The target is an MPN domain-containing protein from Lactobacillaceae.

Target sequence, possibly a single domain: MKQIGTKTEGQTKLTIGTQAGSSRTVGIALSDEMSDLRQETLLLLALNVKNQVVARCEVFRGTVDACVAHPRDVFYQAIVANAARVIVAHNHPSGLAKPSPSDQEFGQRLWLAGQLLGIELLDCFIVGRHSYFSFGEHDLFNAVTLPEILAEKDTATS

Starting minibinder: SLRDLSPEEKREFKELIQVIVDIAERFADDPRVSYEEVLENVRDSARRYARNLGSDRLLEIFDEFFEKIKRTGDPSALLRMIDRRMNQ

All structures and binding outcomes here were predicted by computer, and none was measured.

Round 1 made two substitutions in the starting binder, which served as the first template: F13A and S45M. F13, in helix 1, had packed against target L150, and S45, in helix 2, against target L117. In silico, the pair sharply lowered affinity for the target. The variant could not be placed reliably, so its contacts offered no explanation. Losing an aromatic contact or crowding the space around the serine could each have been responsible.

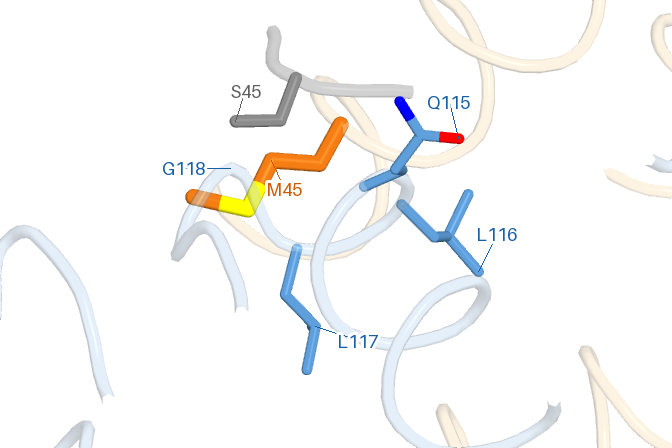
S45M beside target Q115, L116, L117 and G118, with the old side chain in gray, the new one in orange and target residues in blue. Here and below, any dashes link polar atoms that lie close in one sampled model; only those that persist from model to model count as bonds in the text.

Round 2 tried S45V alone, again replacing the serine that lay against target L117. Under this substitution, predicted binding was far worse, and no dependable complex emerged. Valine is only a little larger than serine, but it is branched next to the backbone and has no hydroxyl, so the site probably disfavored that shape or needed a polar group.

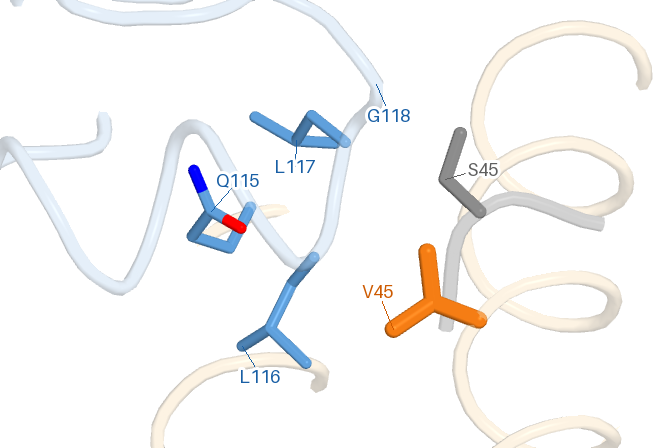
S45V with target residues Q115 through G118.

Round 3 combined D22Q and F27N in helix 1. D22 had formed a salt bridge with target R72, while F27 had covered target Y76, I79 and V80. The prediction for the pair was a large setback, with no convincing binding mode. Neutralizing the aspartate or putting an amide against a hydrophobic patch might have hurt, but the two effects could not be separated.

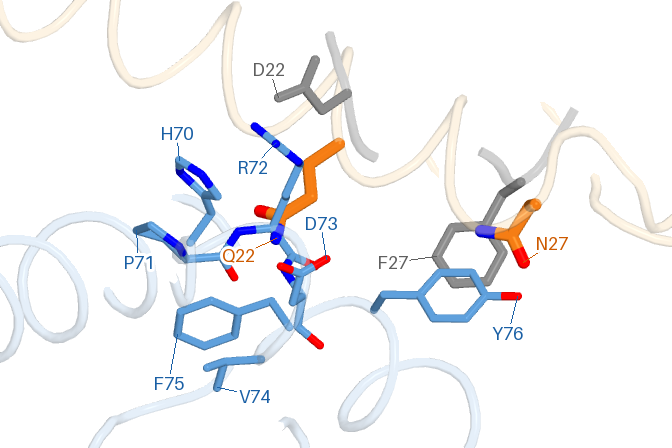
F27N and D22Q laid onto the earlier design's pose, with target H70 through Y76.

Round 4 introduced Y49G, removing a helix 2 ring that had contacted target Q115, L116 and L146. Modelled affinity stayed about the same, and the template was kept. G49 only grazed target Q115, L116 and G118. Binder V19, I20 and V42 gained contacts with target R72, L117 and I79, respectively, while binder R32 and V38 lost theirs. The gains may have offset the losses.

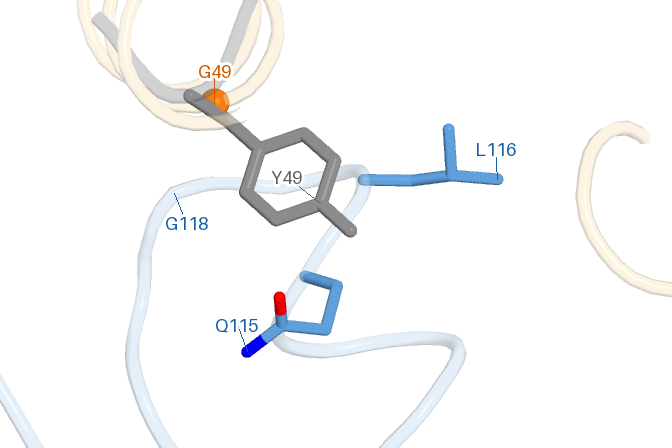
Y49G near target Q115, L116 and G118, with the old binder laid onto the new pose.

Round 5 changed two loop residues with D30Q and G54E. D30 had hydrogen-bonded to target Y76, and G54 had only brushed target K153. With both substitutions, computed binding was much worse, and the binder's position became uncertain. Glutamine may have disrupted the hydrogen bond, or the other loop may have needed glycine's backbone freedom.

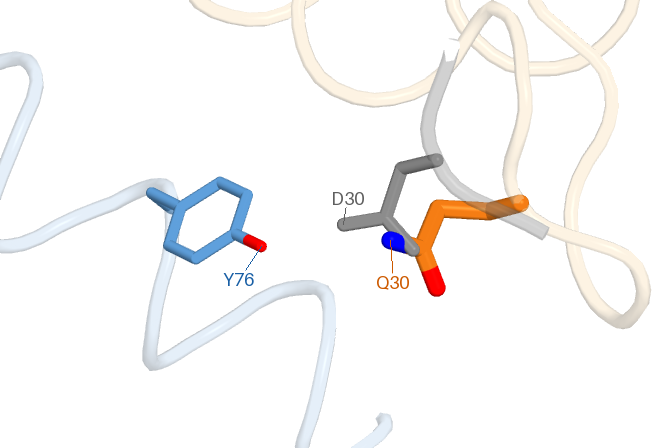
D30Q next to target Y76.

Round 6 tested F27A, trimming the helix 1 ring that had rested on target Y76, I79 and V80. The predicted result was an improvement, and this variant became the template. A27 hardly reached Y76, but binder D30 now packed against that tyrosine, and binder S45 gained a hydrogen bond to the backbone of target L117. Some contacts went, including hydrogen bonds from binder R32 and S55. Removing the bulky ring plausibly let the binder settle more comfortably.

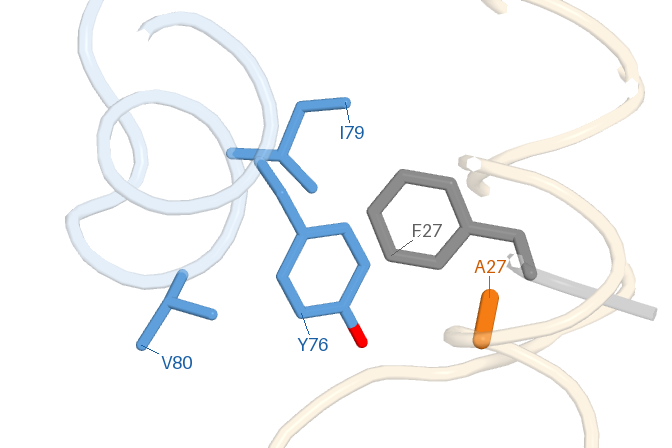
F27A facing target Y76, I79 and V80.

Round 7 made V33I at a loop position that had touched target V80. In silico, affinity was essentially unaltered, so the substitution was not kept. I33 reached target Y76 and I79 as well as V80, but binder S45 lost its hold on target L117, and binder I20 came off target L116. Extra packing in one place seemed to have been paid for in another.

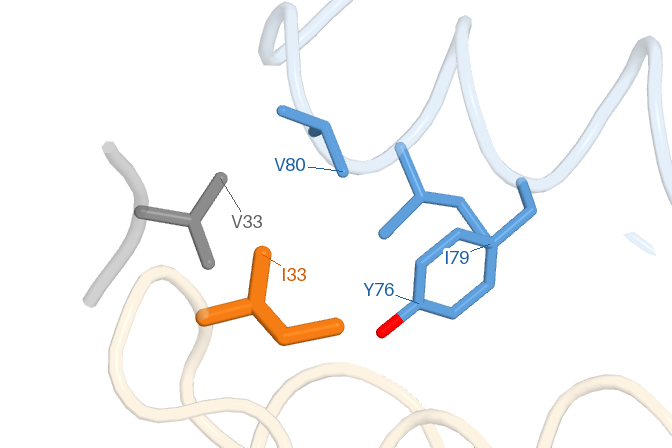
V33I with target Y76, I79 and V80.

Round 8 paired R26I with D30Y. R26, in helix 1, had made a salt bridge to target D73 and leaned on target Y76, while D30 had both packed against and hydrogen-bonded to that tyrosine. Under these substitutions, binding was predicted to be far worse. No reliable pose remained. Replacing two polar partners of this patch was a likely cause, although their individual shares were unknown.

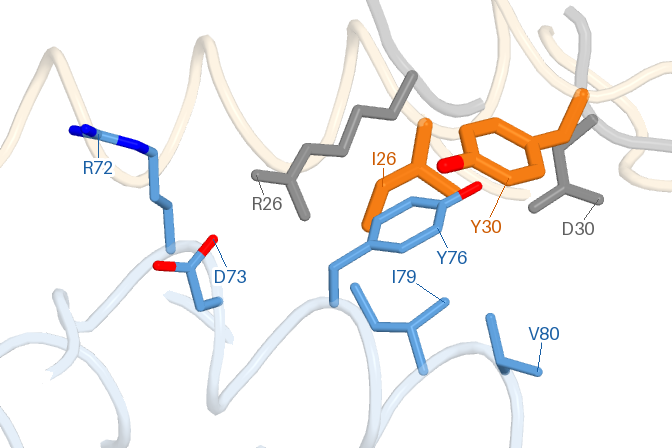
R26I and D30Y laid onto the earlier design's pose, with target R72, D73, Y76, I79 and V80.

Round 9 brought together R32E and V42L. Loop residue R32 had lain against target V80, and V42, in helix 2, against target L117. The computed verdict was a major setback. E32 had no lasting target contact and L42 only skimmed target I79 and L117, although binder I23 picked up target F75. The charge reversal near binder D30 might have unsettled the loop, but this round did not isolate it.

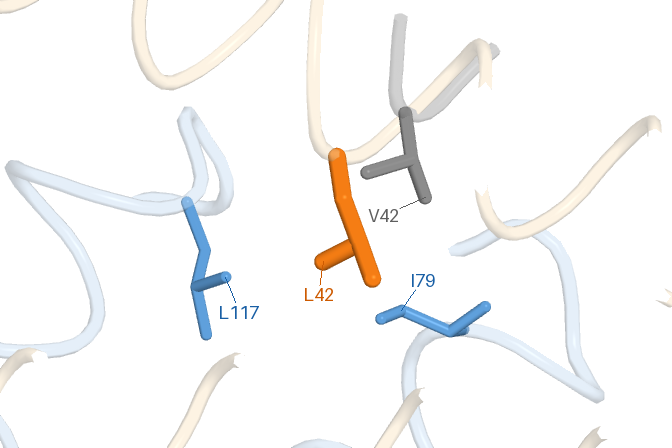
V42L near target I79 and L117.

Round 10 put in two phenylalanines, L16F and R32F. L16, in helix 1, had packed against target L112 and A113, and R32 against target V80. Modelled affinity fell steeply. The binder shifted, with F16 moving onto target L116 and L117 and F32 finding no steady partner. Binder I20, I23 and D30 each lost a packing contact. The larger ring at 16 may have displaced the helix, though losing R32 was also suspect, as in the previous round.

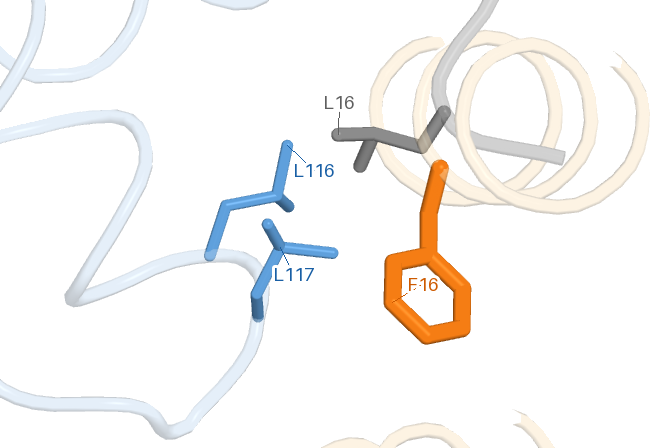
L16F with target L116 and L117, the old binder laid onto the new pose.

Round 11 tried D30G alone, removing the side chain that had packed against target Y76 and hydrogen-bonded to it. With glycine there, predicted binding was much worse, and the complex could not be modelled with confidence. Every replacement of D30 had now come with a large loss, suggesting that the aspartate held Y76, shaped its own loop, or did both.

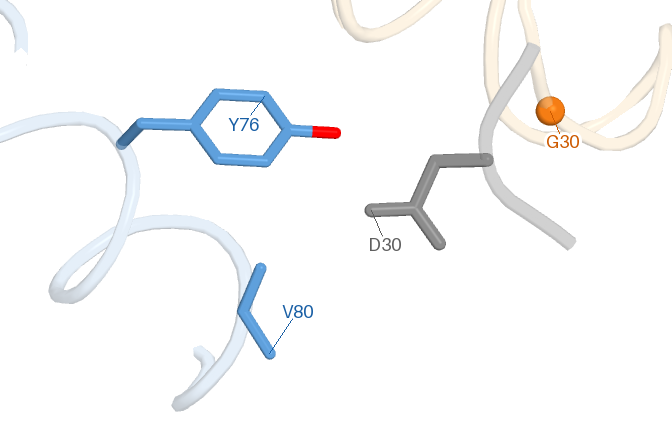
D30G laid onto the earlier design's pose, with target Y76 and V80.

Round 12 combined V42L with R57E. V42 had contacted target L117, whereas R57, in helix 3, had no consistent target contact. The pair amounted to a predicted improvement, and both joined F27A in the template. L42 touched L117 only lightly, and E57 still had no steady partner. Binder V19 gained target L117 and binder F62 lost target L116, which did little to explain the gain. Since leucine was acceptable here, R32E looked the likelier culprit in round 9.

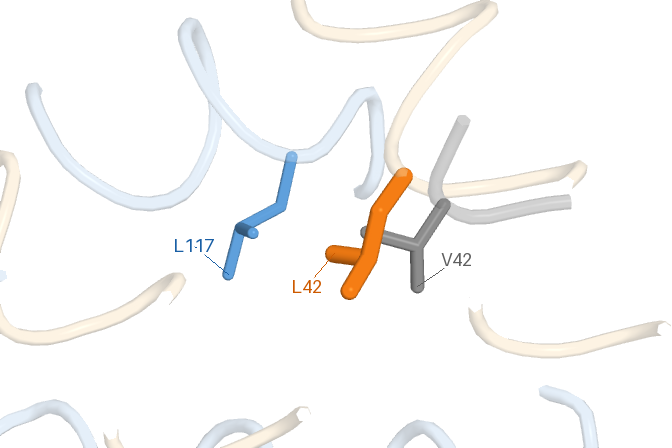
V42L beside target L117.

Round 13 applied Y49G to this template, in which Y49 had packed against target Q115 and L116. In silico, the substitution raised affinity, and it was carried forward. G49 made only glancing contact with target Q115 through G118. Binder S1 gained a backbone hydrogen bond with target I149, F13 reached target L116, and I20 reached target L117, while binder L16, V19 and I23 each gave up a contact with those leucines. Removing the ring apparently let helix 1 reseat. The same substitution had been neutral in round 4, so its benefit seemed to depend on the intervening changes.

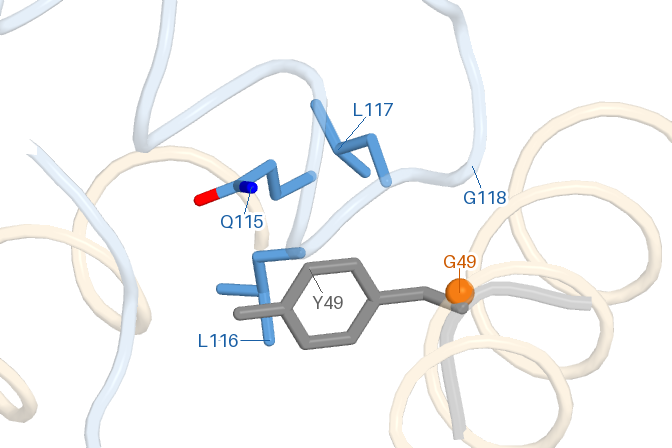
Y49G with target Q115 through G118, the old binder laid onto the new pose.

Round 14 swapped isomers with L5I and I20L. L5, in the N-terminal loop, had touched target P147, I149 and L150, and I20, in helix 1, target L116 and L117. Expected binding was unaffected, and the template stood. I5 kept only I149 and L20 only L117, while binder S1 and L2 lost their contacts. The N-terminal contacts therefore probably contributed little.

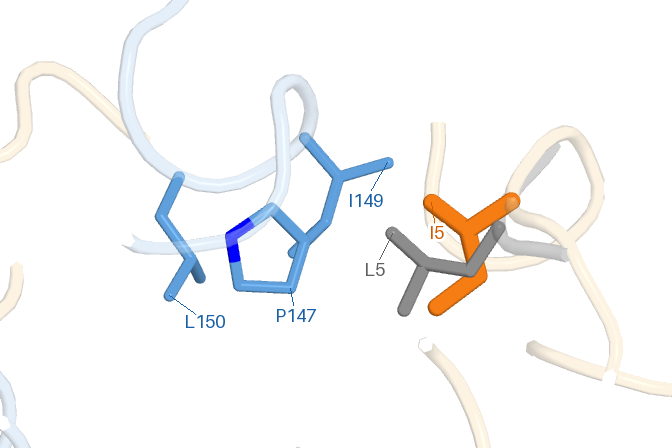
L5I alongside target P147, I149 and L150.

Round 15 made L42V and S45N in helix 2. L42 by now rested on target I79, while S45 hydrogen-bonded to the backbone of target L117 and touched target I119. The prediction came out neutral, and neither was adopted. V42 retained I79, and N45 retained I119 without the hydrogen bond. Set against round 2, this hinted that position 45 accepted a modest polar residue more readily than valine, although the templates differed.

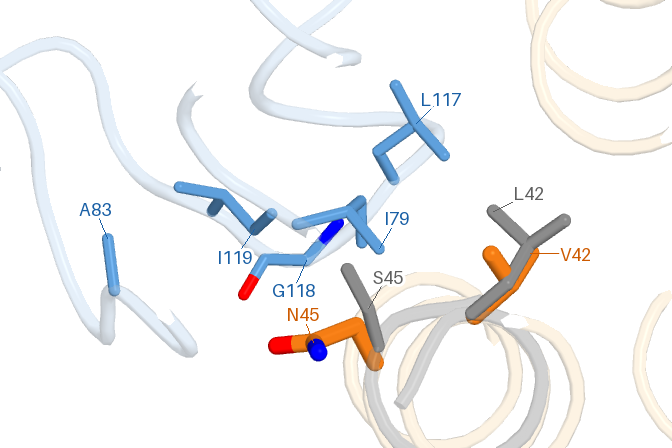
S45N and L42V among target I79, A83, L117, G118 and I119.

Round 16 tested L5F with D56N. L5 had packed against target P147, I149 and L150, and D56, in helix 3, had no stable target contact. Computed affinity hardly moved, leaving the template unchanged. F5 kept all three partners, N56 just brushed target E152, and binder L2 lost target L150. Position 5 appeared to have room for differently shaped hydrophobic side chains.

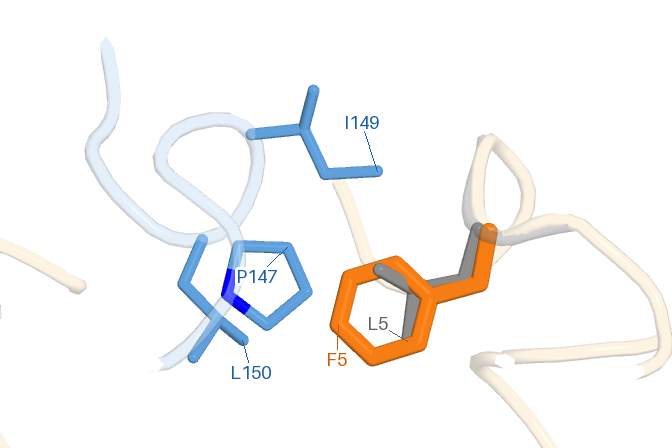
L5F with target P147, I149 and L150.

Round 17 paired N41I with S45N. N41, in helix 2, had hydrogen-bonded to the backbone of target I79 and contacted I79 and N82. S45 had bonded to the backbone of target L117 and contacted target I119. Under the pair, predicted binding was about the same, so the template stayed. I41 kept both packing partners, and N45 lay against target I79 and I119. Neither hydrogen bond survived, so they were either dispensable or compensated by packing.

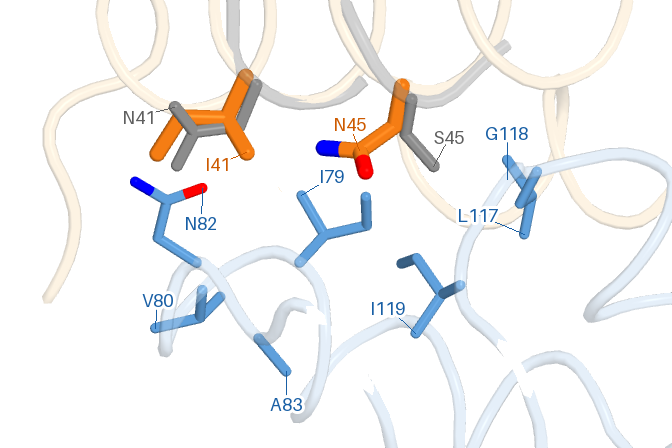
S45N and N41I with target I79, V80, N82, A83 and L117 through I119.

Round 18 made I20V and R26F in helix 1. I20 had packed against target L116 and L117, and R26 had paired with target D73 while lying on target Y76. In sum, the change was predicted to be neutral and was not kept. V20 scarcely reached the two leucines, F26 packed against target R72 and Y76, and binder L2 and L5 each lost a contact. The ring may have made up for the missing salt bridge, which also made D30Y the stronger suspect in round 8.

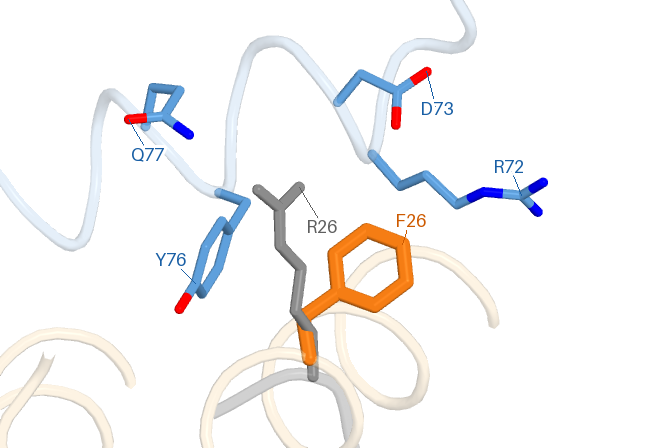
R26F near target R72, D73, Y76 and Q77.

The best design overall was the round 13 template, carrying F27A, V42L, Y49G and R57E. It was predicted to bind far better than the start, with a confidently modelled interface.

Final sequence: SLRDLSPEEKREFKELIQVIVDIAERAADDPRVSYEEVLENLRDSARRGARNLGSDELLEIFDEFFEKIKRTGDPSALLRMIDRRMNQ

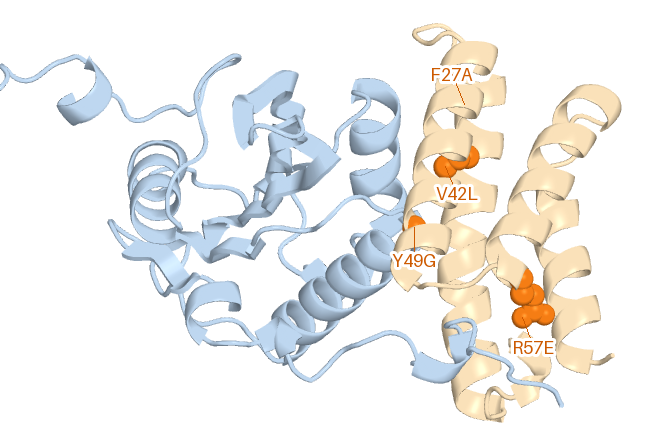
The final complex, with the target in pale blue, the binder in pale orange and the side chains that differ from the start as orange spheres.

The predictions favored a binder that covered the target's L112, A113, L116, L117 and L150 with a hydrophobic helix 1 face, supplied by F13, L16, I17 and I20. Binder I23 extended that face onto target F75, Y76 and I79. Beside it, binder D22 and R26 paired with target R72 and D73, and D30 hydrogen-bonded to target Y76. Aspartate at 30 had the strongest support, whereas phenylalanine was tolerated at 26. The case for keeping F13, L16, D22 and R32 rested only on paired substitutions.

Small residues were favored at binder positions 27 and 49: alanine opposite target Y76, and glycine opposite target Q115 through G118 once the other changes were present. Position 45 suited serine or asparagine, position 42 took valine or leucine, and positions 5, 33 and 41 tolerated the hydrophobic replacements tried. E57 was favored together with L42 but was never tested alone. For predicted affinity, the things to avoid were replacing D30 and putting valine at 45, and, less certainly, methionine at 45, a larger ring at 16 or the loss of R32.